Mutations in a nanobody designed against an actinomycete response regulator

The binder, a nanobody of 119 residues, covers a mostly helical surface near the C-terminal end of its target, a response regulator transcription factor from Actinomycetes (the sequence may represent a single domain). All structures here are models, so every effect on binding is a prediction and not a measurement.

Target: MLAPSVTRRVIANFSHQDTAARPAPRLVGLTRREQEVLVLIAKGLSNAEIADHLVISLPTVKTHVSSLLSKLNARDRAQLVIVAYESGIAERGMPRA

Starting binder: EVQLVESGGGVVQPGGSLRLSCAASGSFSSIYAMAWYRQAPGKQRELVALITSGGKTSSADSVKGRFTISRVNAKDTVYLQMNSLRPEDTALYYCYMLEEPLPSGPDYWGQGTLVTVSS

Predicted starting complex, target first:
């Protein structure tokens, strides 16, 4: 009873020491607004500054931040900044200053 | 057990400078990032600056141009150079460290070092 899919899964688990991280897959499932908030977090804006920048309410920003923490499995704002840098979104999405 | 020991806090006049340091010690694998947070009386804790093991940095917009985070790769120590200090920078400053791997690696907090900017 040897299924190719079972064998492939076991081999992938043992050899899935992928040193070439895939930062982009971490962003899968983020809405466009959530991605915008993540970029601004990486730029160092506070929630109030983000609300002003995006012209939305502070409670709405807090909801987006909470969703980012949950979806990205991050425990704090520093980890959101790290995810933004590792995924590349902080550099690609940043406006020219 | 991992310990983060902050130092360099103190009382300084507006326009002055301070350099905070935070040394990580104990049993940990690899530091992914270190950061400084601060909390002023009556306010929520806020991220001030962060540096990754790869040398990327981020700073709160309110301190850009005045505060610089740095790290020497051979040391488990992070520094925060604070220039042009203002009374609103008065806060308890906490060191933060995130251990690899992301995102599940453990994180740690220091006890805090007090910075007071007053004339």

Numbering is sequential along each chain and follows no antibody scheme. In the starting model, the binder's framework and CDR2 lie against target Ala78, Val81, Ile82 and Tyr85, and reach the backbone from Ala42 to Gly44. CDR1 meets target Ile82 and Glu86, while CDR3 runs past Arg75 and Gln79. Each mutant is made from, and compared with, the baseline, meaning the best design up to that point.

Mutant 1. With D107T in place, the binder is predicted to bind much more tightly. In CDR3, Asp107 forms a salt bridge with target Arg75 and a hydrogen bond with Gln79, whereas Thr107 only grazes these residues and Asp76. Binder Tyr37 also loses its hydrogen bond to Asp76, and Leu98 its packing on Gln79. Lost contacts do not explain a gain, but removing a negative charge near the target's acidic Asp76 may help. D107T enters the baseline.

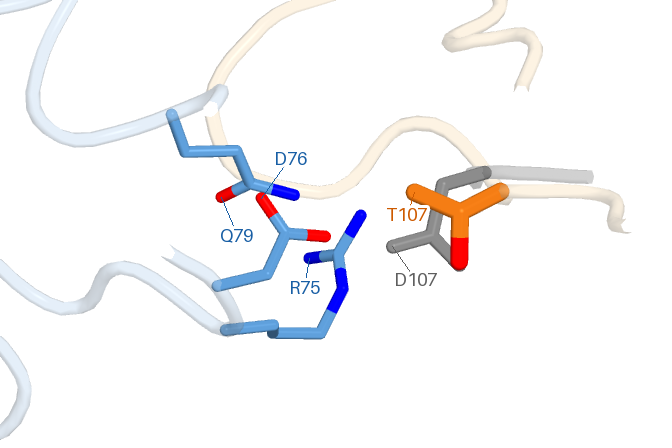
D107T beside target Arg75, Asp76 and Gln79, with the old side chain in gray, the new one in orange and target residues in blue. The close-ups each come from a single predicted structure, whose polar contacts are dashed; the text follows the consensus of the predictions, so the two can differ.

Mutant 2. L98M counts as a heavy loss in predicted binding. Leu98 of CDR3 lightly touches target Arg75, Gln79 and Ile82, and the longer Met98 packs against Gln79. However, the binder shifts, losing the packing of Ser58 on target Tyr85 and the backbone hydrogen bond from Pro103 to target Arg75. These losses appear to outweigh the local gain, and Leu98 stays.

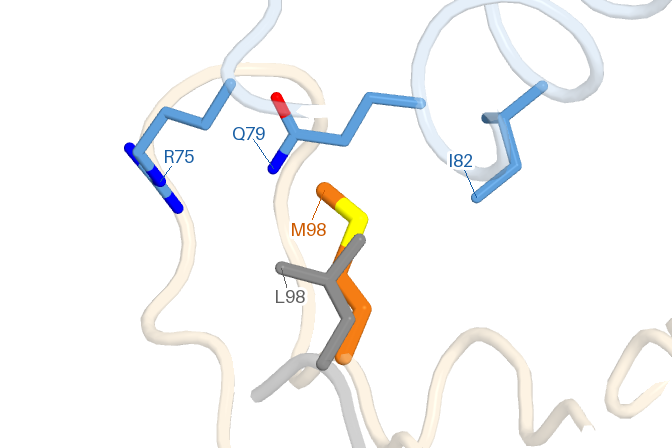
L98M with target Arg75, Gln79 and Ile82.

Mutant 3. If L50I and S104N are made together, the baseline is expected to remain the better binder. In CDR2, Ile50 keeps the leucine's packing on target Ala78 and Ile82 and adds Val81. In CDR3, Asn104 lacks even the serine's faint contact with target Arg75. The binder shifts and loses the same Ser58 and Pro103 contacts as in mutant 2. The two effects cannot be separated, and neither mutation is kept.

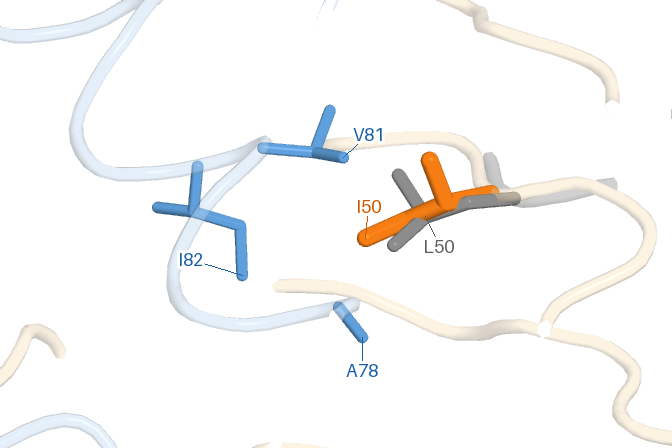
L50I with target Ala78, Val81 and Ile82.

Mutant 4. Once Y96L and L102T are introduced, modelled binding is much weaker. Tyr96 of CDR3 hydrogen-bonds to target Asp76 and packs on Asp76 and Ala78, while Leu102 only brushes Ile82 and Glu86. The mutant has no reliable placement on the target, so its contacts cannot be read. Loss of the tyrosine's ring and hydroxyl is a plausible cause, though L102T may contribute. The baseline stands.

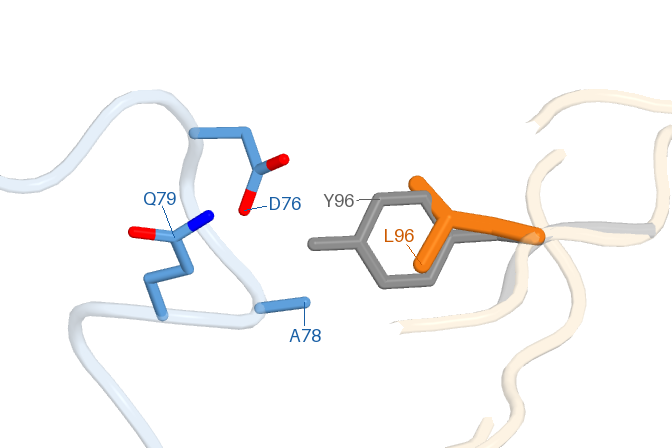
Y96L, overlaid on the baseline's pose, with target Asp76, Ala78 and Gln79.

Mutant 5. The CDR3 pair P106I and T107K is a loser in computed binding. Lys107 forms a salt bridge with target Asp76, and binder Leu102 gains packing on Asn73 and Ala74. Against this, Ile106 loses the proline's slight contact with target Arg75, and the backbone hydrogen bond from Pro103 to Arg75 disappears. Removing the proline may loosen the loop, or the lysine may sit poorly near the positive arginine. Both mutations are dropped.

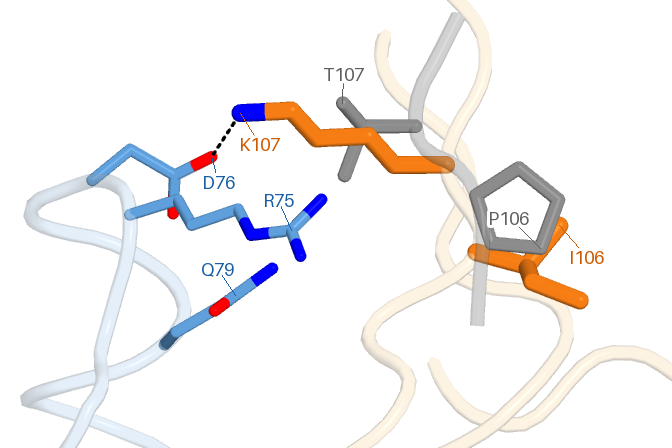
T107K and P106I with target Arg75, Asp76 and Gln79.

Mutant 6. If Y32M is made, the baseline is predicted to be by far the better binder. Tyr32 of CDR1 packs on target Ile82 and hydrogen-bonds to Glu86. Methionine cannot donate that bond, and the binder docks differently, with Met32 on target Asp76, Arg77 and Ala78. A ring bearing a hydrogen-bond donor may therefore help set the orientation. Tyr32 is retained.

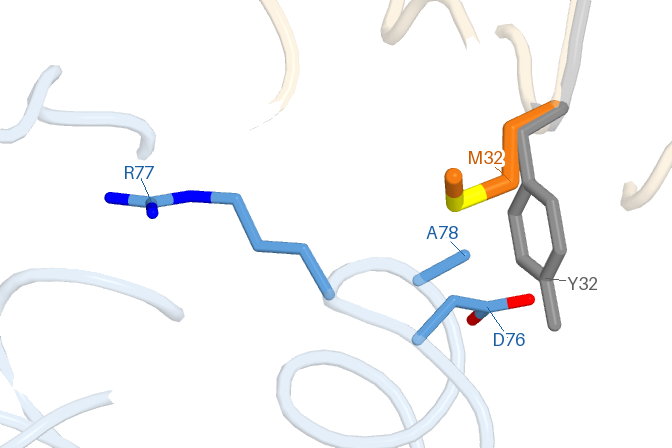
Y32M with target Asp76, Arg77 and Ala78, the baseline being overlaid on the mutant's pose.

Mutant 7. With L98F in place, the binder is expected to bind much more loosely. Leu98 makes only glancing contact with target Arg75, Gln79 and Ile82, yet with phenylalanine there the model finds no dependable binding mode. A broad, rigid ring may not fit this space, although there are no contacts to confirm it. The baseline is unchanged.

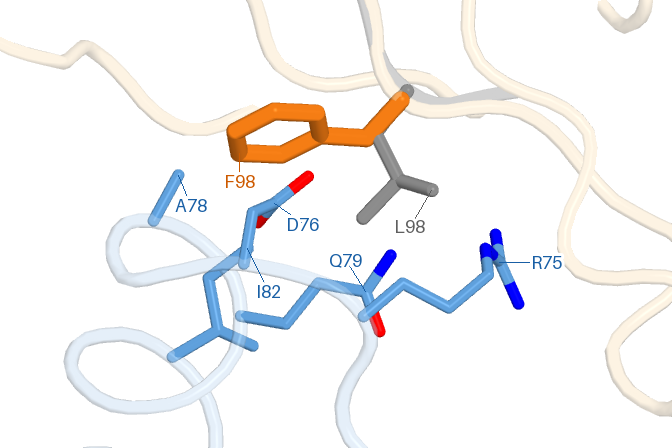
L98F, overlaid on the baseline's pose, with target Arg75, Asp76, Ala78, Gln79 and Ile82.

Mutant 8. S58W with L98M is a winner in predicted binding. Ser58 of CDR2 hydrogen-bonds to the backbone of target Ala42 and packs on Tyr85. Trp58 bonds to the backbone of both Ile41 and Ala42, and packs on Ala42, Gly44, Val81 and Tyr85. Met98 now packs on target Gln79 and Ile82. Since L98M alone fares badly on the same baseline, the tryptophan probably drives the gain, its large indole bridging two segments of the target. Whether methionine helps in this setting is untested. Both mutations enter the baseline.

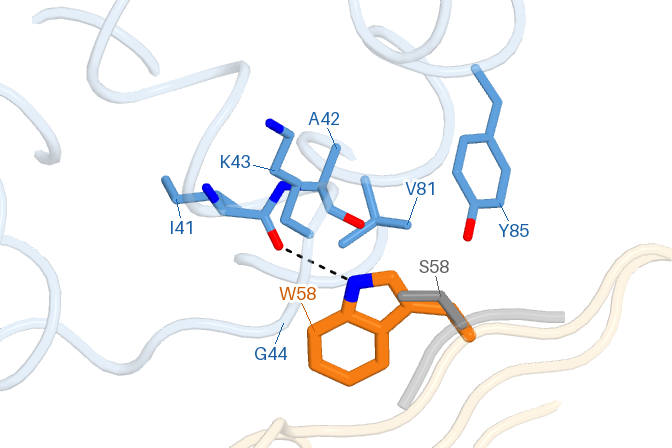
S58W with target Ile41, Ala42, Lys43, Gly44, Val81 and Tyr85.

Mutant 9. If Y32H and G105R are made together, the mutant is predicted to outperform the baseline. His32 preserves the tyrosine's packing on target Ile82 and its hydrogen bond to Glu86, though it no longer packs on Glu86. In CDR3, Arg105 keeps the glycine's backbone hydrogen bond to target Arg75, and adds packing on Gln79 and a salt bridge with Glu86. These seem to outweigh its closeness to the like-charged target Arg26, but this pair alone cannot assign credit. Binder Met98 also gains packing on Ala78, while Leu102 loses it on Ile82. Both mutations are carried forward.

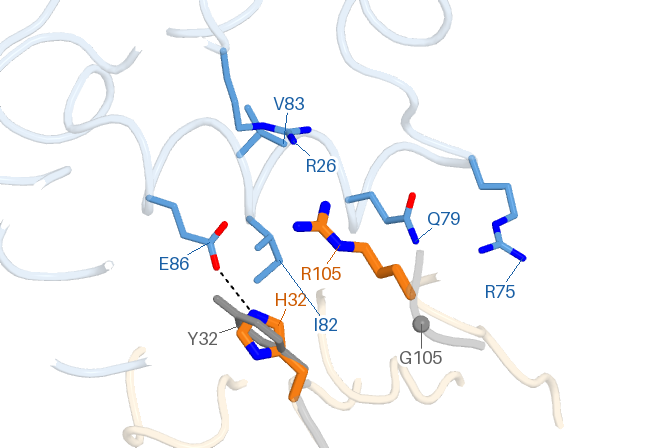
G105R and Y32H with target Arg26, Arg75, Gln79, Ile82, Val83 and Glu86, the baseline being overlaid on the mutant's pose.

Mutant 10. Once K56D and R105S are introduced, computed binding is far weaker. Lys56 of CDR2 packs on target Tyr85, but the binder now docks another way, with Asp56 forming a salt bridge to target Arg75. Ser105 makes no lasting contact, so all the arginine's interactions are gone. Either mutation could be responsible, and neither is kept.

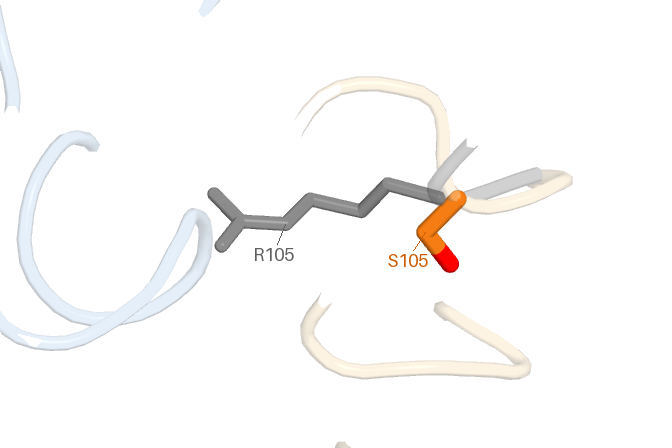
R105S, with the baseline overlaid on the mutant's pose and no target residue near enough to draw.

Mutant 11. R105G counts as a heavy loss in modelled binding. The binder again takes a different orientation, and Gly105 retains none of the arginine's contacts with target Arg75, Gln79 and Glu86. This reversion isolates Arg105 and points to it as the source of the gain in mutant 9. Glycine serves in earlier baselines that carry Tyr32, so the His32 binder may depend especially on the arginine. Arg105 stays.

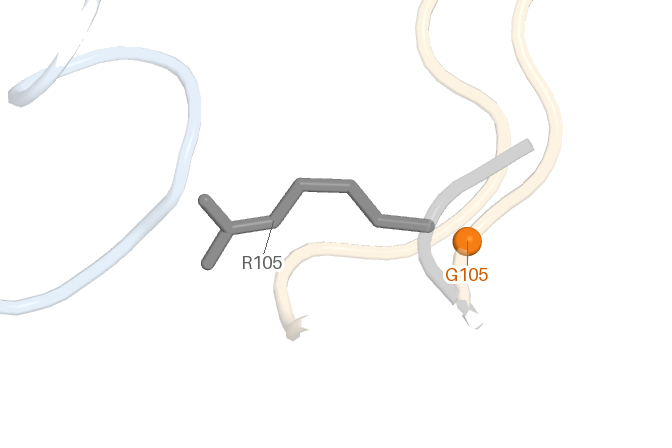
R105G, with the baseline overlaid on the mutant's pose and no target residue within drawing range.

Mutant 12. If S29E and S59Q are made, the mutant is expected to roughly match the baseline. Position 29 in CDR1 has no persistent target contact as serine or glutamate, and position 59 in CDR2 only skims target Gly44 as serine or glutamine. Both appear peripheral, and the serines remain.

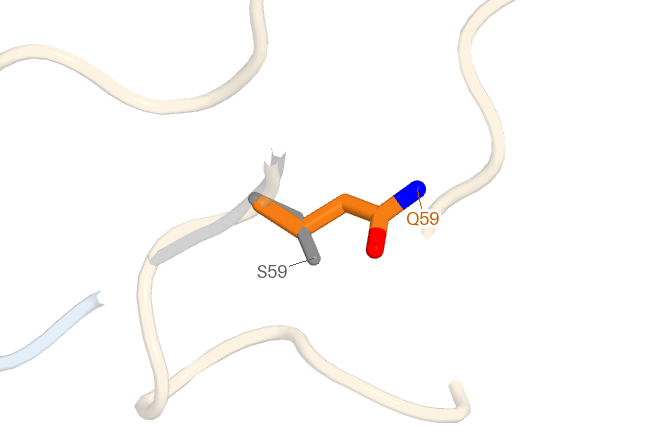
S59Q, with no target residue near enough to draw.

Mutant 13. With S30T and T107V in place, the binder is predicted to bind about as before. Position 30 in CDR1 makes no stable contact in either form. Val107 grazes target Arg75, Asp76 and Gln79 just as threonine does. The two side chains are similar in shape, which suggests that the threonine's hydroxyl is dispensable. The baseline stands.

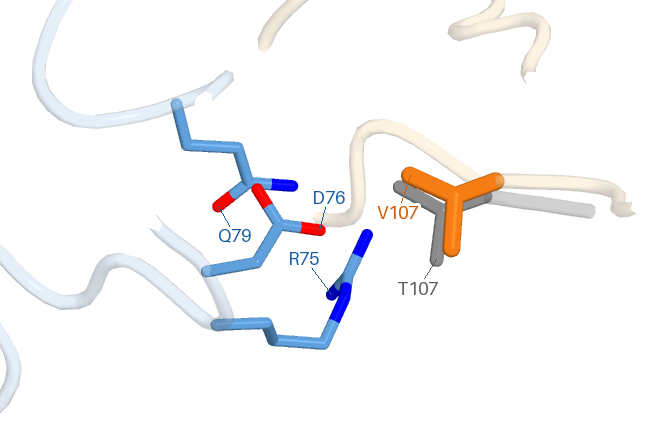
T107V with target Arg75, Asp76 and Gln79.

Mutant 14. The pair S29P and T107I is about neutral for computed binding. Pro29, like the serine, has no regular contact with the target. The larger Ile107 packs on target Arg75, while binder Met98 loses its packing on Ala78, and the two changes may offset each other. Position 107 seems to tolerate several uncharged, branched residues. Neither mutation is kept.

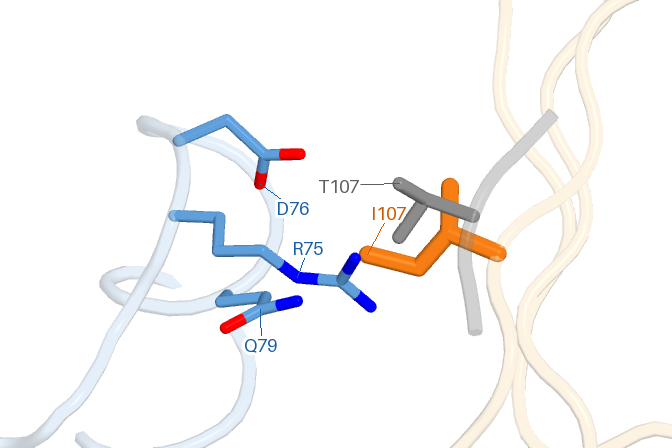
T107I with target Arg75, Asp76 and Gln79.

Mutant 15. If Y96V and E100W are made in CDR3, the baseline is predicted to remain much the better binder. Val96 loses the tyrosine's hold on target Asp76 and Ala78. Trp100 packs on target Ile82, where the glutamate has no sustained contact. The binder shifts: Ala33, Leu102 and Pro103 gain packing on target Ile82, Gln79 and Asn73 respectively, but His32 loses both Ile82 and Glu86. As in mutant 4, replacing Tyr96 accompanies a large loss, though the tryptophan may also displace His32. Both mutations are dropped.

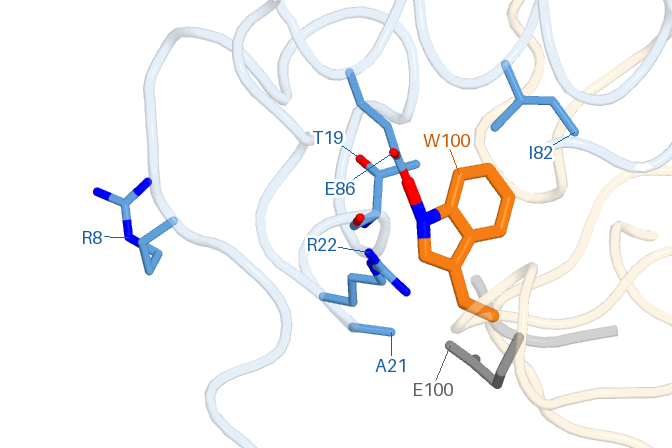
E100W with target Arg8, Thr19, Ala21, Arg22, Ile82 and Glu86.

Mutant 16. With S59Q alone, the binder is expected to bind essentially as before. Gln59 brushes target Lys43 as well as the Gly44 touched by serine, but forms no firm interaction. This agrees with mutant 12 and suggests that S29E has little effect there either. Ser59 is retained.

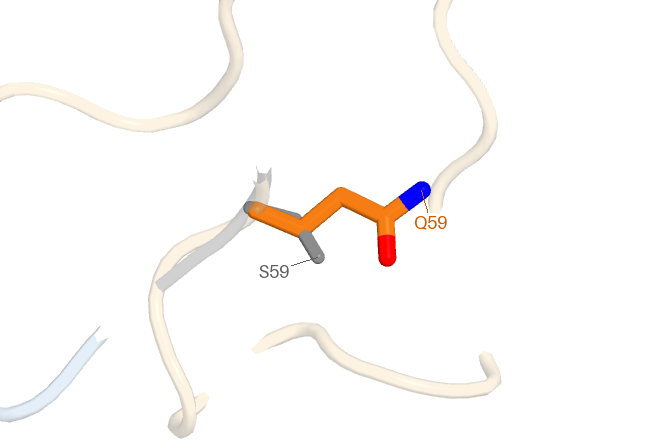
S59Q, with no target residue within drawing range.

Mutant 17. S59E with S104E is a loser in predicted binding. Glu59 loses the serine's light contact with target Gly44. Ser104 makes a backbone hydrogen bond to target Arg75, but the binder docks differently and the backbone of Glu104 pairs with that of target Asn47. Added negative charge may disfavor the original orientation, though the contacts do not show which mutation matters. The baseline is unchanged.

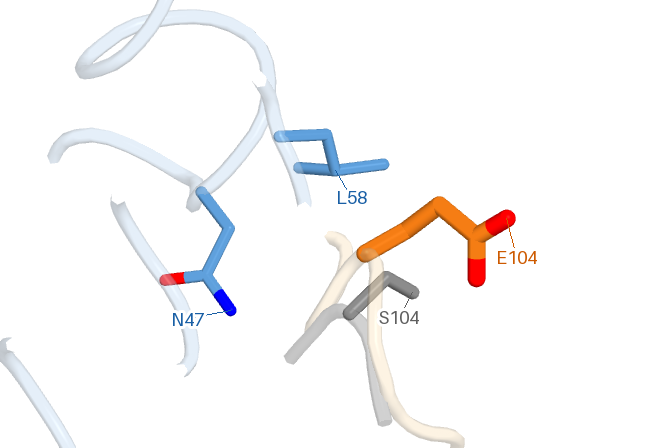
S104E with target Asn47 and Leu58, the baseline being overlaid on the mutant's pose.

The best design overall is mutant 9, which carries Y32H, S58W, L98M, G105R and D107T. It is predicted to bind far better than the starting binder, and its interface is modelled with confidence.

Final binder: EVQLVESGGGVVQPGGSLRLSCAASGSFSSIHAMAWYRQAPGKQRELVALITSGGKTWSADSVKGRFTISRVNAKDTVYLQMNSLRPEDTALYYCYMMEEPLPSRPTYWGQGTLVTVSS

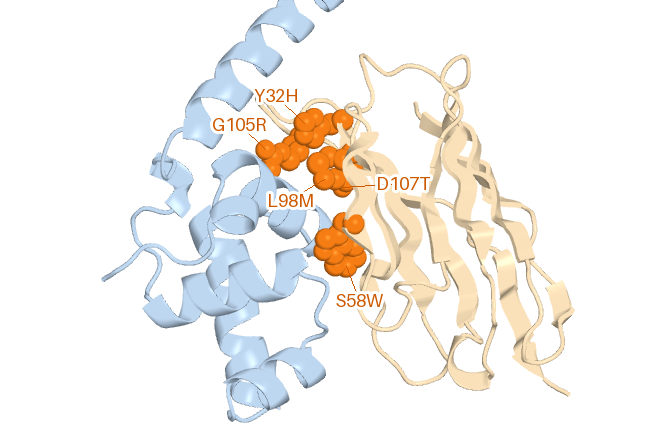
The final complex, with the target in pale blue, the binder in pale orange and side chains that differ from the start as orange spheres.

The predictions favor a binder that covers target Ala78 and Ile82 with nonpolar side chains and secures the edges of this patch with polar contacts. Binder Tyr37, Leu47, Leu50 and Met98 provide the cover, with methionine favorable only in the company of Trp58. Position 58 suits a large aromatic donor that packs on target Val81 and Tyr85 while bonding to the backbone of Ile41 and Ala42. Nearby, binder Lys56 and Thr57 hold Tyr85, and Asp61 and Lys64 bond to the backbone of target Gly44 and Lys43.

Target Glu86 is best met by Arg105, which also packs on Gln79, together with a hydrogen-bonding ring at binder position 32, either tyrosine or, alongside the arginine, histidine. Tyr96 appears worth keeping for target Asp76 and Ala78, although it is never mutated alone. Target Arg75 is held by the CDR3 backbone, and a small or medium uncharged residue is preferred at binder position 107. Binder positions 29, 30 and 59 offer little in the mutants tried.

The predictions disfavor methionine at 32, phenylalanine at 98, aspartate at 107 and removal of Arg105 from the His32 binder. They also warn against judging a mutation by one new salt bridge or packing contact, since such gains repeatedly accompany weaker modelled binding when the binder moves or loses its established contacts.